Recognition of a Capnocytophaga DUF4286 protein by a helical minibinder

The surface that the binder covers on its target, a DUF4286 domain-containing protein from Capnocytophaga, is formed by β-strands and a neighboring helix. It combines aromatic and aliphatic side chains with accessible backbone and several glutamates.

Target sequence: MYIYNLTAVIDESVFEAWQQWLAHSYLPAVNASALVDNVQIMRVLDSTERHYAIHHEISSAANLSAFLEEKIPQLLEEAAATFGEKALFFGTRLMISDKGAI

Starting sequence of the 82-residue minibinder: SLDRVISRIVFEIATEFAGYMSQEEAIEFIKRLRSYLKERGEGMSPEEIARLGLEYAAREFGMDVEELYRIFDESSFYFLFN

Here is the predicted structure of the unmutated complex.
């Protein structure tokens, strides 16, 4: 199983609008793609900023590639158009490892 | 729009180098790179702005810029080729 983690740091001045966009545009589009099995939205507790980890569970390498090539660019373009520099993003590709296998 | 192009370029570069930085370092890198490109990118094509971004990253990480061009040619950094 693969995880795509999208890190988001959101300026306080746009945070409420970003929450609405996440709920009403981002998540519906991700779900409609049928490329992602589950999404978890987590706040980073030790940050002084509005710092989030958006955790996408993806069952195959093909779906991960499609998500990163087709959906992420569209969604991040929409975010850039709406929030500009007040919403900062970067991504990390992860694979779930067995417990104790570090 | 310049901001939209810059946001995409910054995302792709920061994502590539995220493994070399802490979360806080990556956030600061994004802010610096975005400021740099905004200052210099007016009137440039997306490809020219991307080249500036890679040159900035090469200096930041002590890498050969030609190697970065090759890496981003082989990844999903589509602005360079559209």
């Amino acid at each position: 199983m693969y995880i795509y983690n999208l890190t988001a740091v959101i300026d306080e001045s746009v945070f409420e609008a970003w929450q609405q966009w996440l709920a009403h545009s981002y998540l519906p589009a991700v779900n409609a793609s049928a490329l992602v099995d589950n999404v978890q939205i987590m706040r980073v507790l030790d940050s002084t900023e509005r710092h989030y980890a958006i955790h996408h569970e993806i069952s195959s390498a093909a779906n991960l590639s499609a998500f990163l090539e087709e959906k992420i660019p569209q969604l991040l373009e929409e975010a850039a158009a709406t929030f500009g520099e007040k919403a900062l993003f970067f991504g990390t590709r992860l694979m779930i490892s067995d417990k104790g296998a570090i | 729009s310049l901001d939209r192009v810059i946001s995409r370029i910054v995302f792709e570069i920061a994502t590539e180098f995220a493994g070399y930085m802490s979360q806080e370092e990556a956030i600061e890198f994004i802010k610096r790179l975005r400021s740099y490109l905004k200052e210099r990118g007016e009137g440039m094509s997306p490809e020219e702005i991307a080249r500036l971004g890679l040159e900035y990253a090469a200096r930041e990480f002590g890498m050969d810029v030609e190697e970065l061009y090759r890496i981003f040619d082989e990844s999903s950094f589509y602005f360079l080729f559209n």

From the binder's first helix, Arg4 and Arg8 meet the target helix, Phe11 lies between that helix and the strands, and Thr15 and Ala18 rest on a strand. The second helix reaches target Val9, Leu88 and Phe90 and forms salt bridges with target Glu49 and Glu85.

All structures and binding effects described here are computed, not measured. Each mutant is built on, and compared with, the best design so far, called the baseline.

1. For the binder carrying T15S+A18V, predicted association with the target is on par with the baseline, which stays in place. In the first helix, Ser15 keeps threonine's hydrogen bond to the backbone of target Gly91, while Val18 touches target Thr92 as well as Phe90. Elsewhere, binder Lys31 loses its salt bridge to target Glu49. The changes could each be neutral or could cancel.

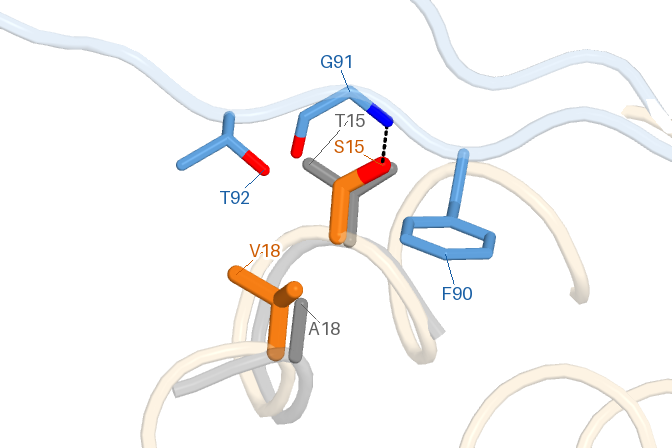
T15S+A18V is shown with old side chains in gray, new ones in orange, and target Phe90, Gly91 and Thr92 in blue. Dashes in these pictures mark polar contacts in a single prediction; some don't hold up in repeat predictions, and the text doesn't count them.

2. Of the baseline and the F11L mutant, the better predicted binder is the baseline, by far. Binder Phe11 nestles among target Leu6, Ile72, Leu76, Phe89 and Phe90, whereas the leucine mutant cannot be placed reliably on the target. Leucine is also hydrophobic, so the size and shape of the phenyl ring probably matter.

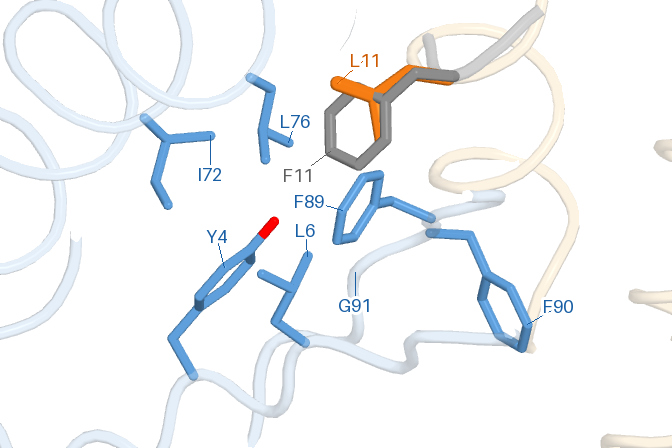
F11L is shown with target Leu6, Ile72, Leu76, Phe89 and Phe90.

3. With Q23Y, binding is expected to decrease relative to the baseline. Gln23, in the binder's second helix, leans against target Phe90; tyrosine keeps that contact and adds target His51. The contacts alone do not explain the decline.

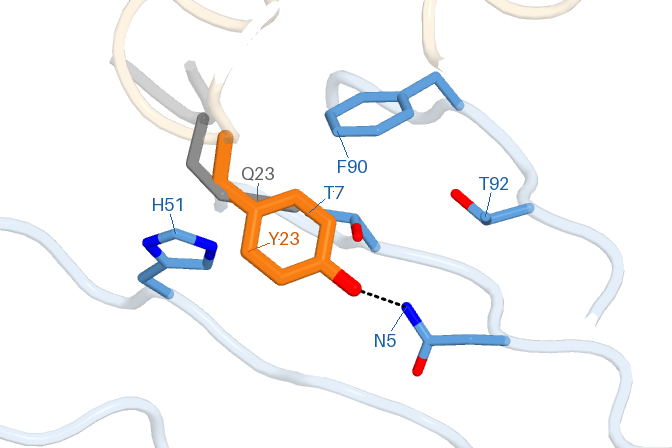
Q23Y is shown with target Thr7, His51 and Phe90.

4. For the binder carrying R4K+A26M, modelled association is disfavored relative to the baseline. Lys4 preserves the salt bridge to target Glu77 but gives up arginine's contacts with target Ala80 and Ala81. In the second helix, Met26 touches target Phe90 as alanine does. Either reduced coverage of the target helix or added bulk beside Phe90 could be responsible.

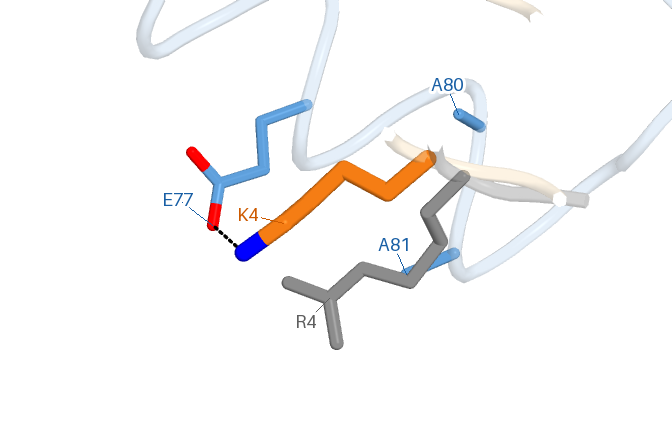
R4K is shown with target Glu77, Ala80 and Ala81.

5. Between the baseline and the T15N mutant, the prediction prefers the baseline. Asn15 still hydrogen bonds to the backbone of target Gly91 but no longer fits closely against it. Binder Ala14 gains contact with target Phe90, while binder Arg34 loses its salt bridge to target Glu85. The longer amide may suit this close approach less well than a hydroxyl.

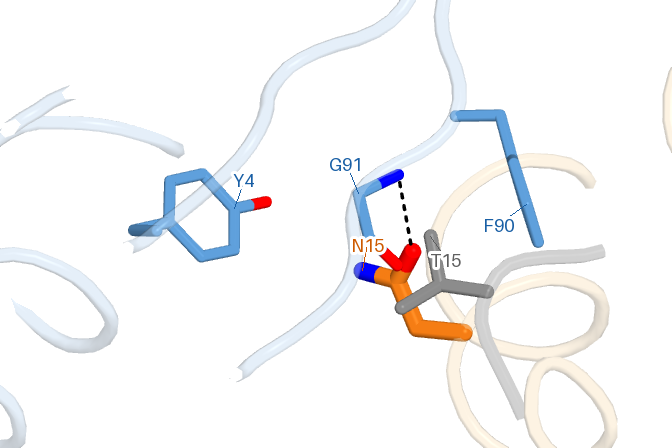
T15N is shown with target Tyr4, Phe90 and Gly91.

6. Once F11W+Y78L is introduced, binding is expected to fall below the baseline. Trp11 retains target Ile72, Leu76 and Phe89 but loses Leu6 and Phe90. Binder position 78, in the fifth helix, has no lasting contact with the target in either form. A poorly fitting indole is a plausible cause, although the changes are not separated.

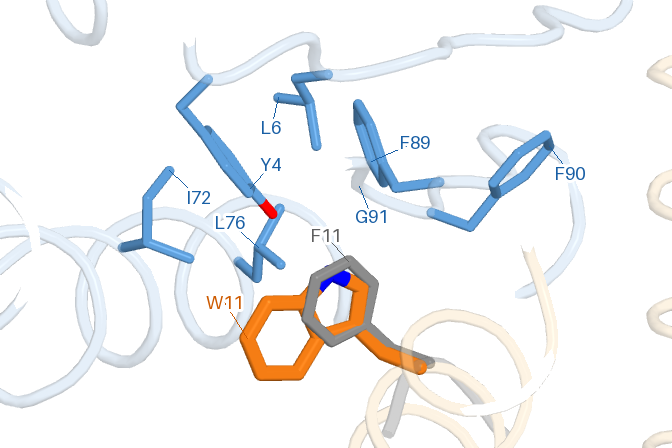
F11W is shown with target Leu6, Ile72, Leu76, Phe89 and Phe90.

7. For the binder carrying Q23L, computed association is less favorable than for the baseline. Leucine touches target Phe90 just as glutamine does. Together with Q23Y, this suggests that a more hydrophobic side chain is unhelpful here, despite the aromatic neighbor.

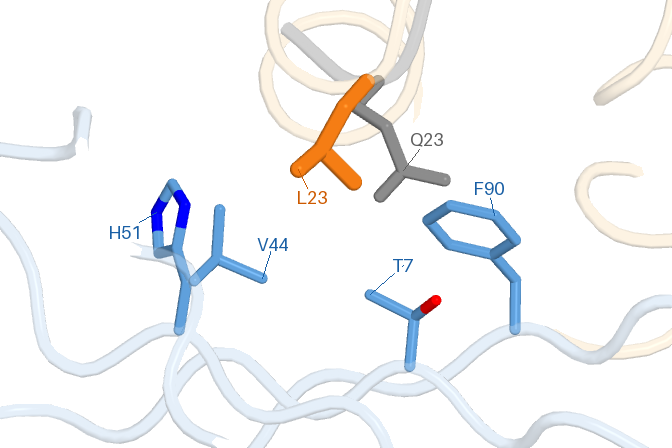
Q23L is shown with target Thr7, Val44, His51 and Phe90.

8. Of the baseline and the A14N mutant, the baseline is predicted to bind much better. Ala14, in the binder's first helix, only grazes target Phe90, and with asparagine no dependable bound arrangement emerges. The position probably lacks room for a larger, polar group, so a residue with little contact is not necessarily free to vary.

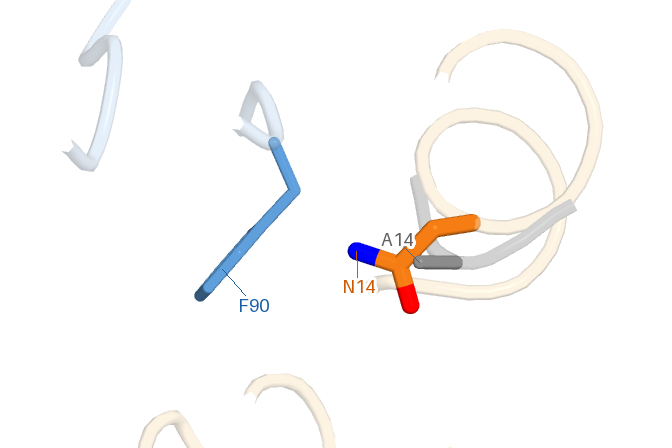
A14N is shown with target Phe90.

9. With T15S alone, binding is expected to increase, and this mutant becomes the baseline. Serine, like threonine, lies against target Gly91 and hydrogen bonds to its backbone, so the contacts do not account for the gain. Removing the methyl group may let the hydroxyl settle more easily. By inference, A18V offsets this benefit in mutant 1.

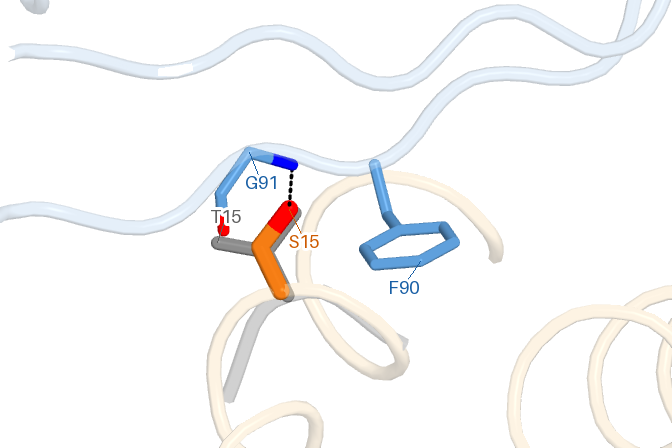
T15S is shown with target Phe90 and Gly91.

10. For the binder carrying R4H+F11W, predicted association is strongly disfavored relative to the baseline. His4 replaces the salt bridge to target Glu77 with a hydrogen bond and touches target Ala80 instead of Ala81. Trp11 keeps the current contacts of phenylalanine and adds target Pro73, while binder Ser7 reaches target Ala80. The lost charge pair, the larger ring or both may outweigh these additions.

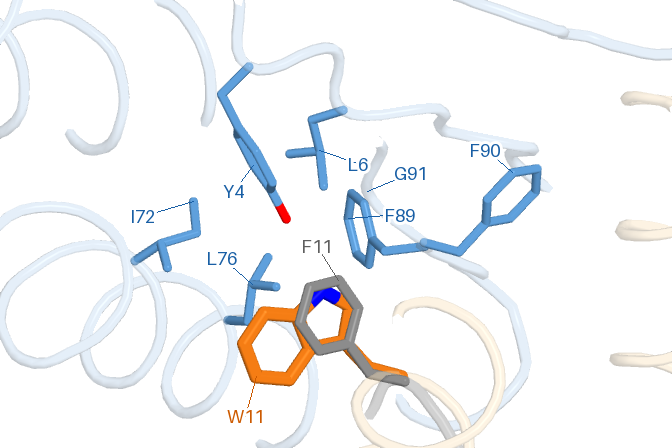
F11W is shown among target Tyr4, Leu6, Ile72, Leu76, Phe89 and Phe90.

11. Between the baseline and the R4N+K38Y mutant, the better modelled binder is the baseline. There, binder Arg4 pairs with target Glu77, and Lys38 of the second helix pairs with target Glu85. Asn4 merely brushes the target helix, and Tyr38 makes no persistent contact. Losing positive charge opposite these glutamates is a likely cause, though the share of each change is unknown.

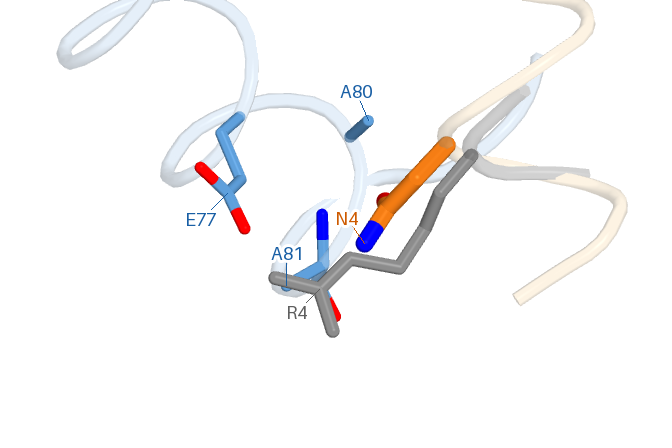
R4N is shown with target Glu77, Ala80 and Ala81.

12. Once Q23D is introduced, binding is expected to rise, and the change joins T15S in the baseline. In the outgoing baseline, Gln23 hydrogen bonds to target Thr7. Aspartate instead bonds to and rests against target His51 while keeping contact with Phe90, which binder Ile27 now also touches. A short carboxylate seems a better partner for the imidazole than tyrosine or leucine, neither of which forms this bond.

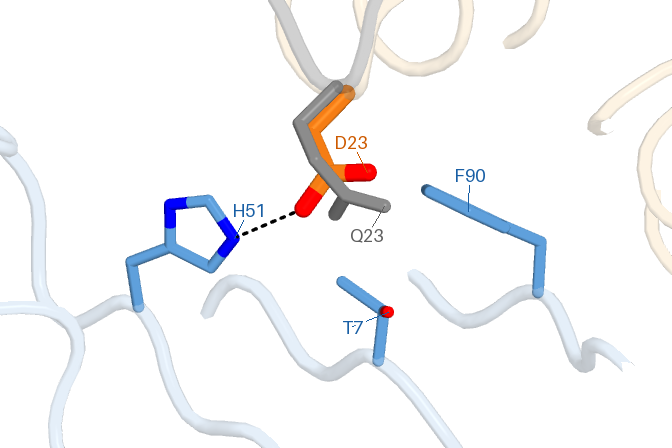
Q23D is shown with target Thr7, His51 and Phe90.

13. For the binder carrying S15N, computed association is far less favorable than for the baseline. Asparagine again keeps the hydrogen bond to target Gly91 but loses the snug fit. Close contact also lapses between binder Arg4 and target Glu77, and between binder Ile27 and target Phe90, suggesting that the larger side chain nudges both helices out of place.

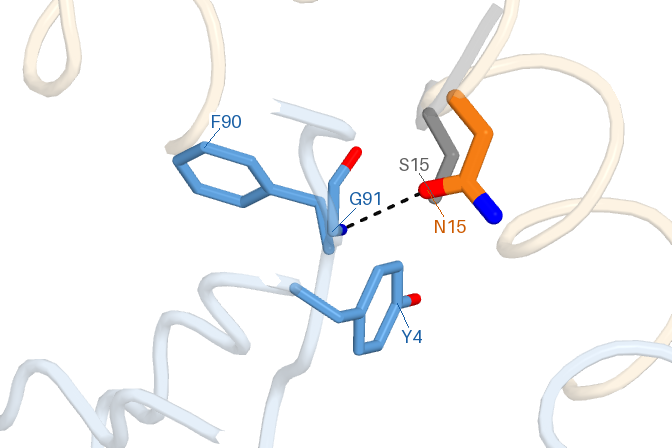
S15N is shown with target Tyr4, Phe90 and Gly91.

14. Of the baseline and the F11R mutant, the prediction favors the baseline by a wide margin. Arg11 reaches target Leu76 and Phe89 but loses Leu6, Ile72 and Phe90. Binder Ile27 also leaves target Phe90, and binder Arg34 loses its salt bridge to target Glu85. Placing a charge in this nonpolar recess probably adds a desolvation cost to a poorer fit.

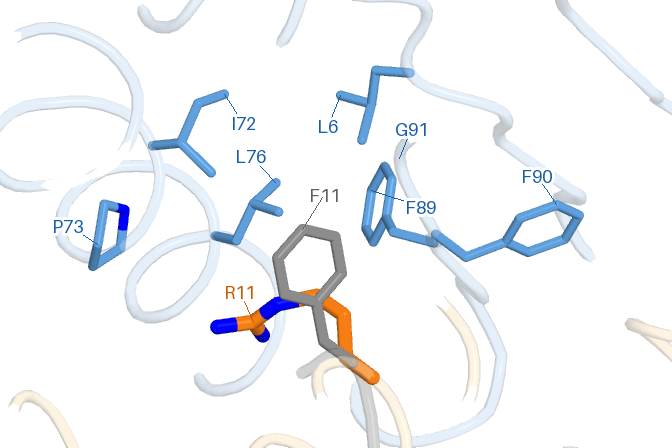
F11R is shown with target Leu6, Ile72, Leu76, Phe89 and Phe90.

15. With D3T, binding is expected to stay level with the baseline, and the change is not kept. Asp3, near the start of the binder's first helix, has no stable target partner, and threonine only skims target Gly84. Binder Ile27 again loses target Phe90, and binder Arg34 its bridge to target Glu85, so those losses alone seem unlikely to explain mutant 14.

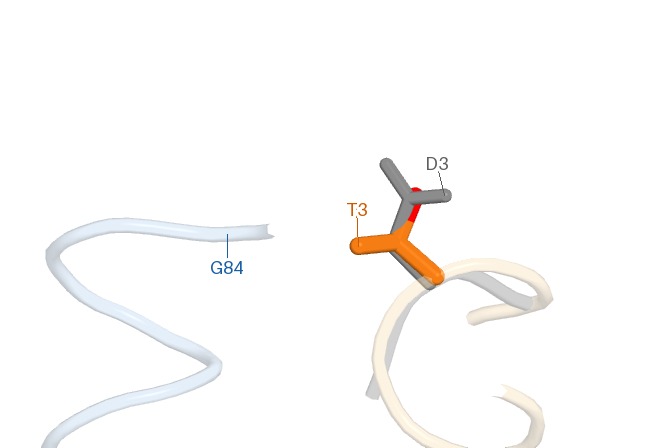
D3T is shown with target Gly84.

16. For the binder carrying I27S+I30V, modelled association is heavily disfavored relative to the baseline. Both changes shrink side chains on the second helix. Ile27 presses against target Val9 and Phe90, which serine hardly reaches, and Val30 keeps target Leu88 but loses Phe90. Binder Asp23 also loses its bond to target His51 and its contact with Phe90. Together the changes appear to strip hydrophobic cover from the strands.

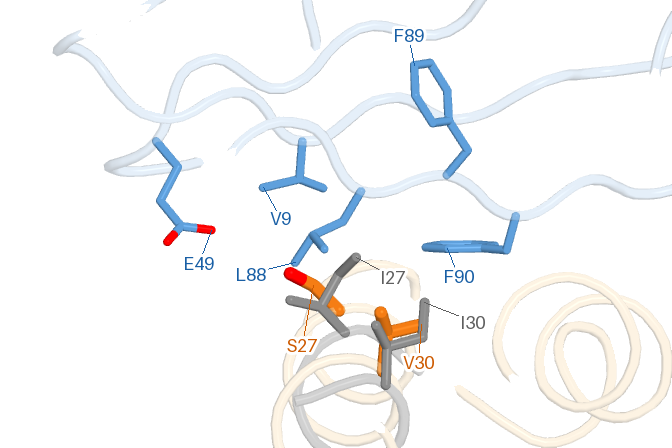
I27S+I30V is shown with target Val9, Glu49, Leu88, Phe89 and Phe90.

17. Between the baseline and the I30M+Y56F mutant, the better predicted binder is the mutant, and both changes are carried forward. Met30 adds target Phe89 to isoleucine's contacts with Leu88 and Phe90, while position 56, in the binder's third helix, has no regular target contact before or after. Binder Ser7 gains target Ala80, and binder Asp3 comes against the like-charged target Glu85. Binder Arg4, Arg8 and Phe11 lose close packing with target Glu77, Pro73 and Leu6, respectively. Methionine's flexible reach may explain the gain, but a contribution from Y56F cannot be excluded.

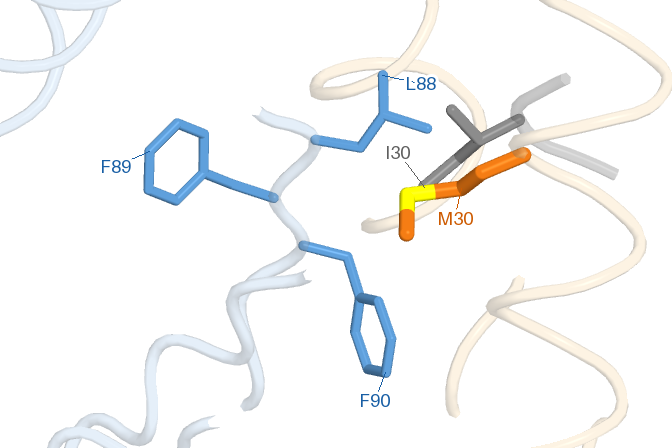
I30M is shown with target Leu88, Phe89 and Phe90.

18. Once L2F is introduced, binding is expected to remain about the same, and the baseline stands. Neither side chain at this first-helix position engages the target consistently, which fits the neutral result. Binder Arg4 regains close packing with target Glu77 and loses it with Ala81.

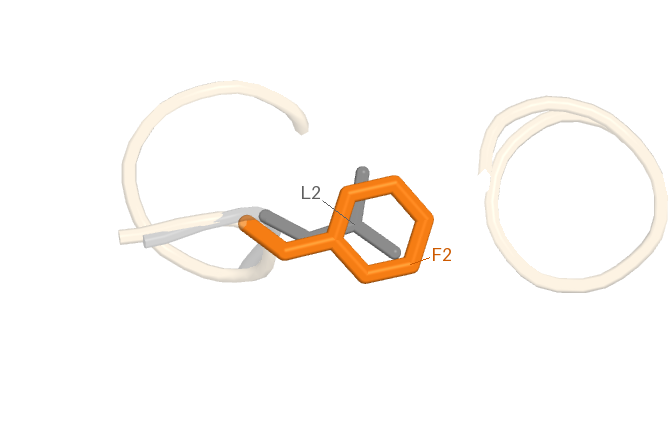
L2F is shown with no target residue near enough to be drawn.

The best design overall is mutant 17, which carries T15S+Q23D+I30M+Y56F. It is predicted to bind far better than the starting design, and its interface is modelled with confidence.

Final sequence: SLDRVISRIVFEIASEFAGYMSDEEAIEFMKRLRSYLKERGEGMSPEEIARLGLEFAAREFGMDVEELYRIFDESSFYFLFN

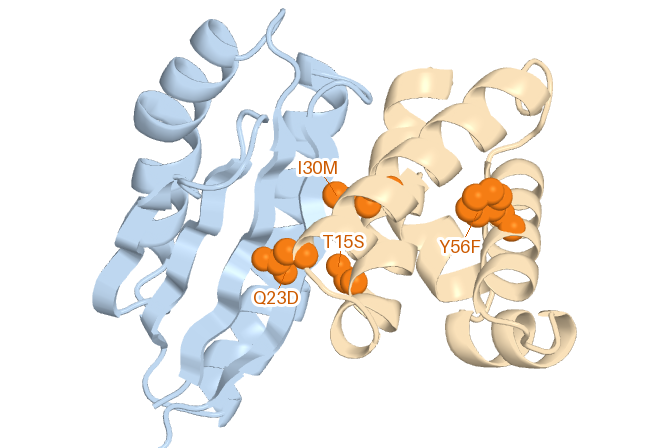
The final complex is shown with the target in pale blue, the binder in pale orange, and side chains that differ from the start as orange spheres.

On the binder's first helix, the predictions favor phenylalanine at position 11, between the target's helix and strands, and a small residue at 14 beside target Phe90. At 15 they prefer serine, whose compact hydroxyl bonds to the backbone of target Gly91. On the second helix they favor substantial nonpolar side chains, Ile27 and Met30, over target Val9 and the stretch from Leu88 to Phe90. Aspartate is the best residue tried at binder position 23, although its bond to target His51 is not evident in the final model. Around this core, binder Arg4 and Arg8 pair with target Glu77, binder Lys31 with target Glu49, and binder Arg34 and Lys38 with target Glu85.

The predictions argue against leucine or arginine at binder position 11, asparagine at 14 or 15, and tyrosine or leucine at 23. Less certainly, because the evidence comes from paired changes, they also discourage tryptophan at 11, enlarging Ala18 or Ala26, shrinking residues 27 and 30, and replacing Arg4 or Lys38.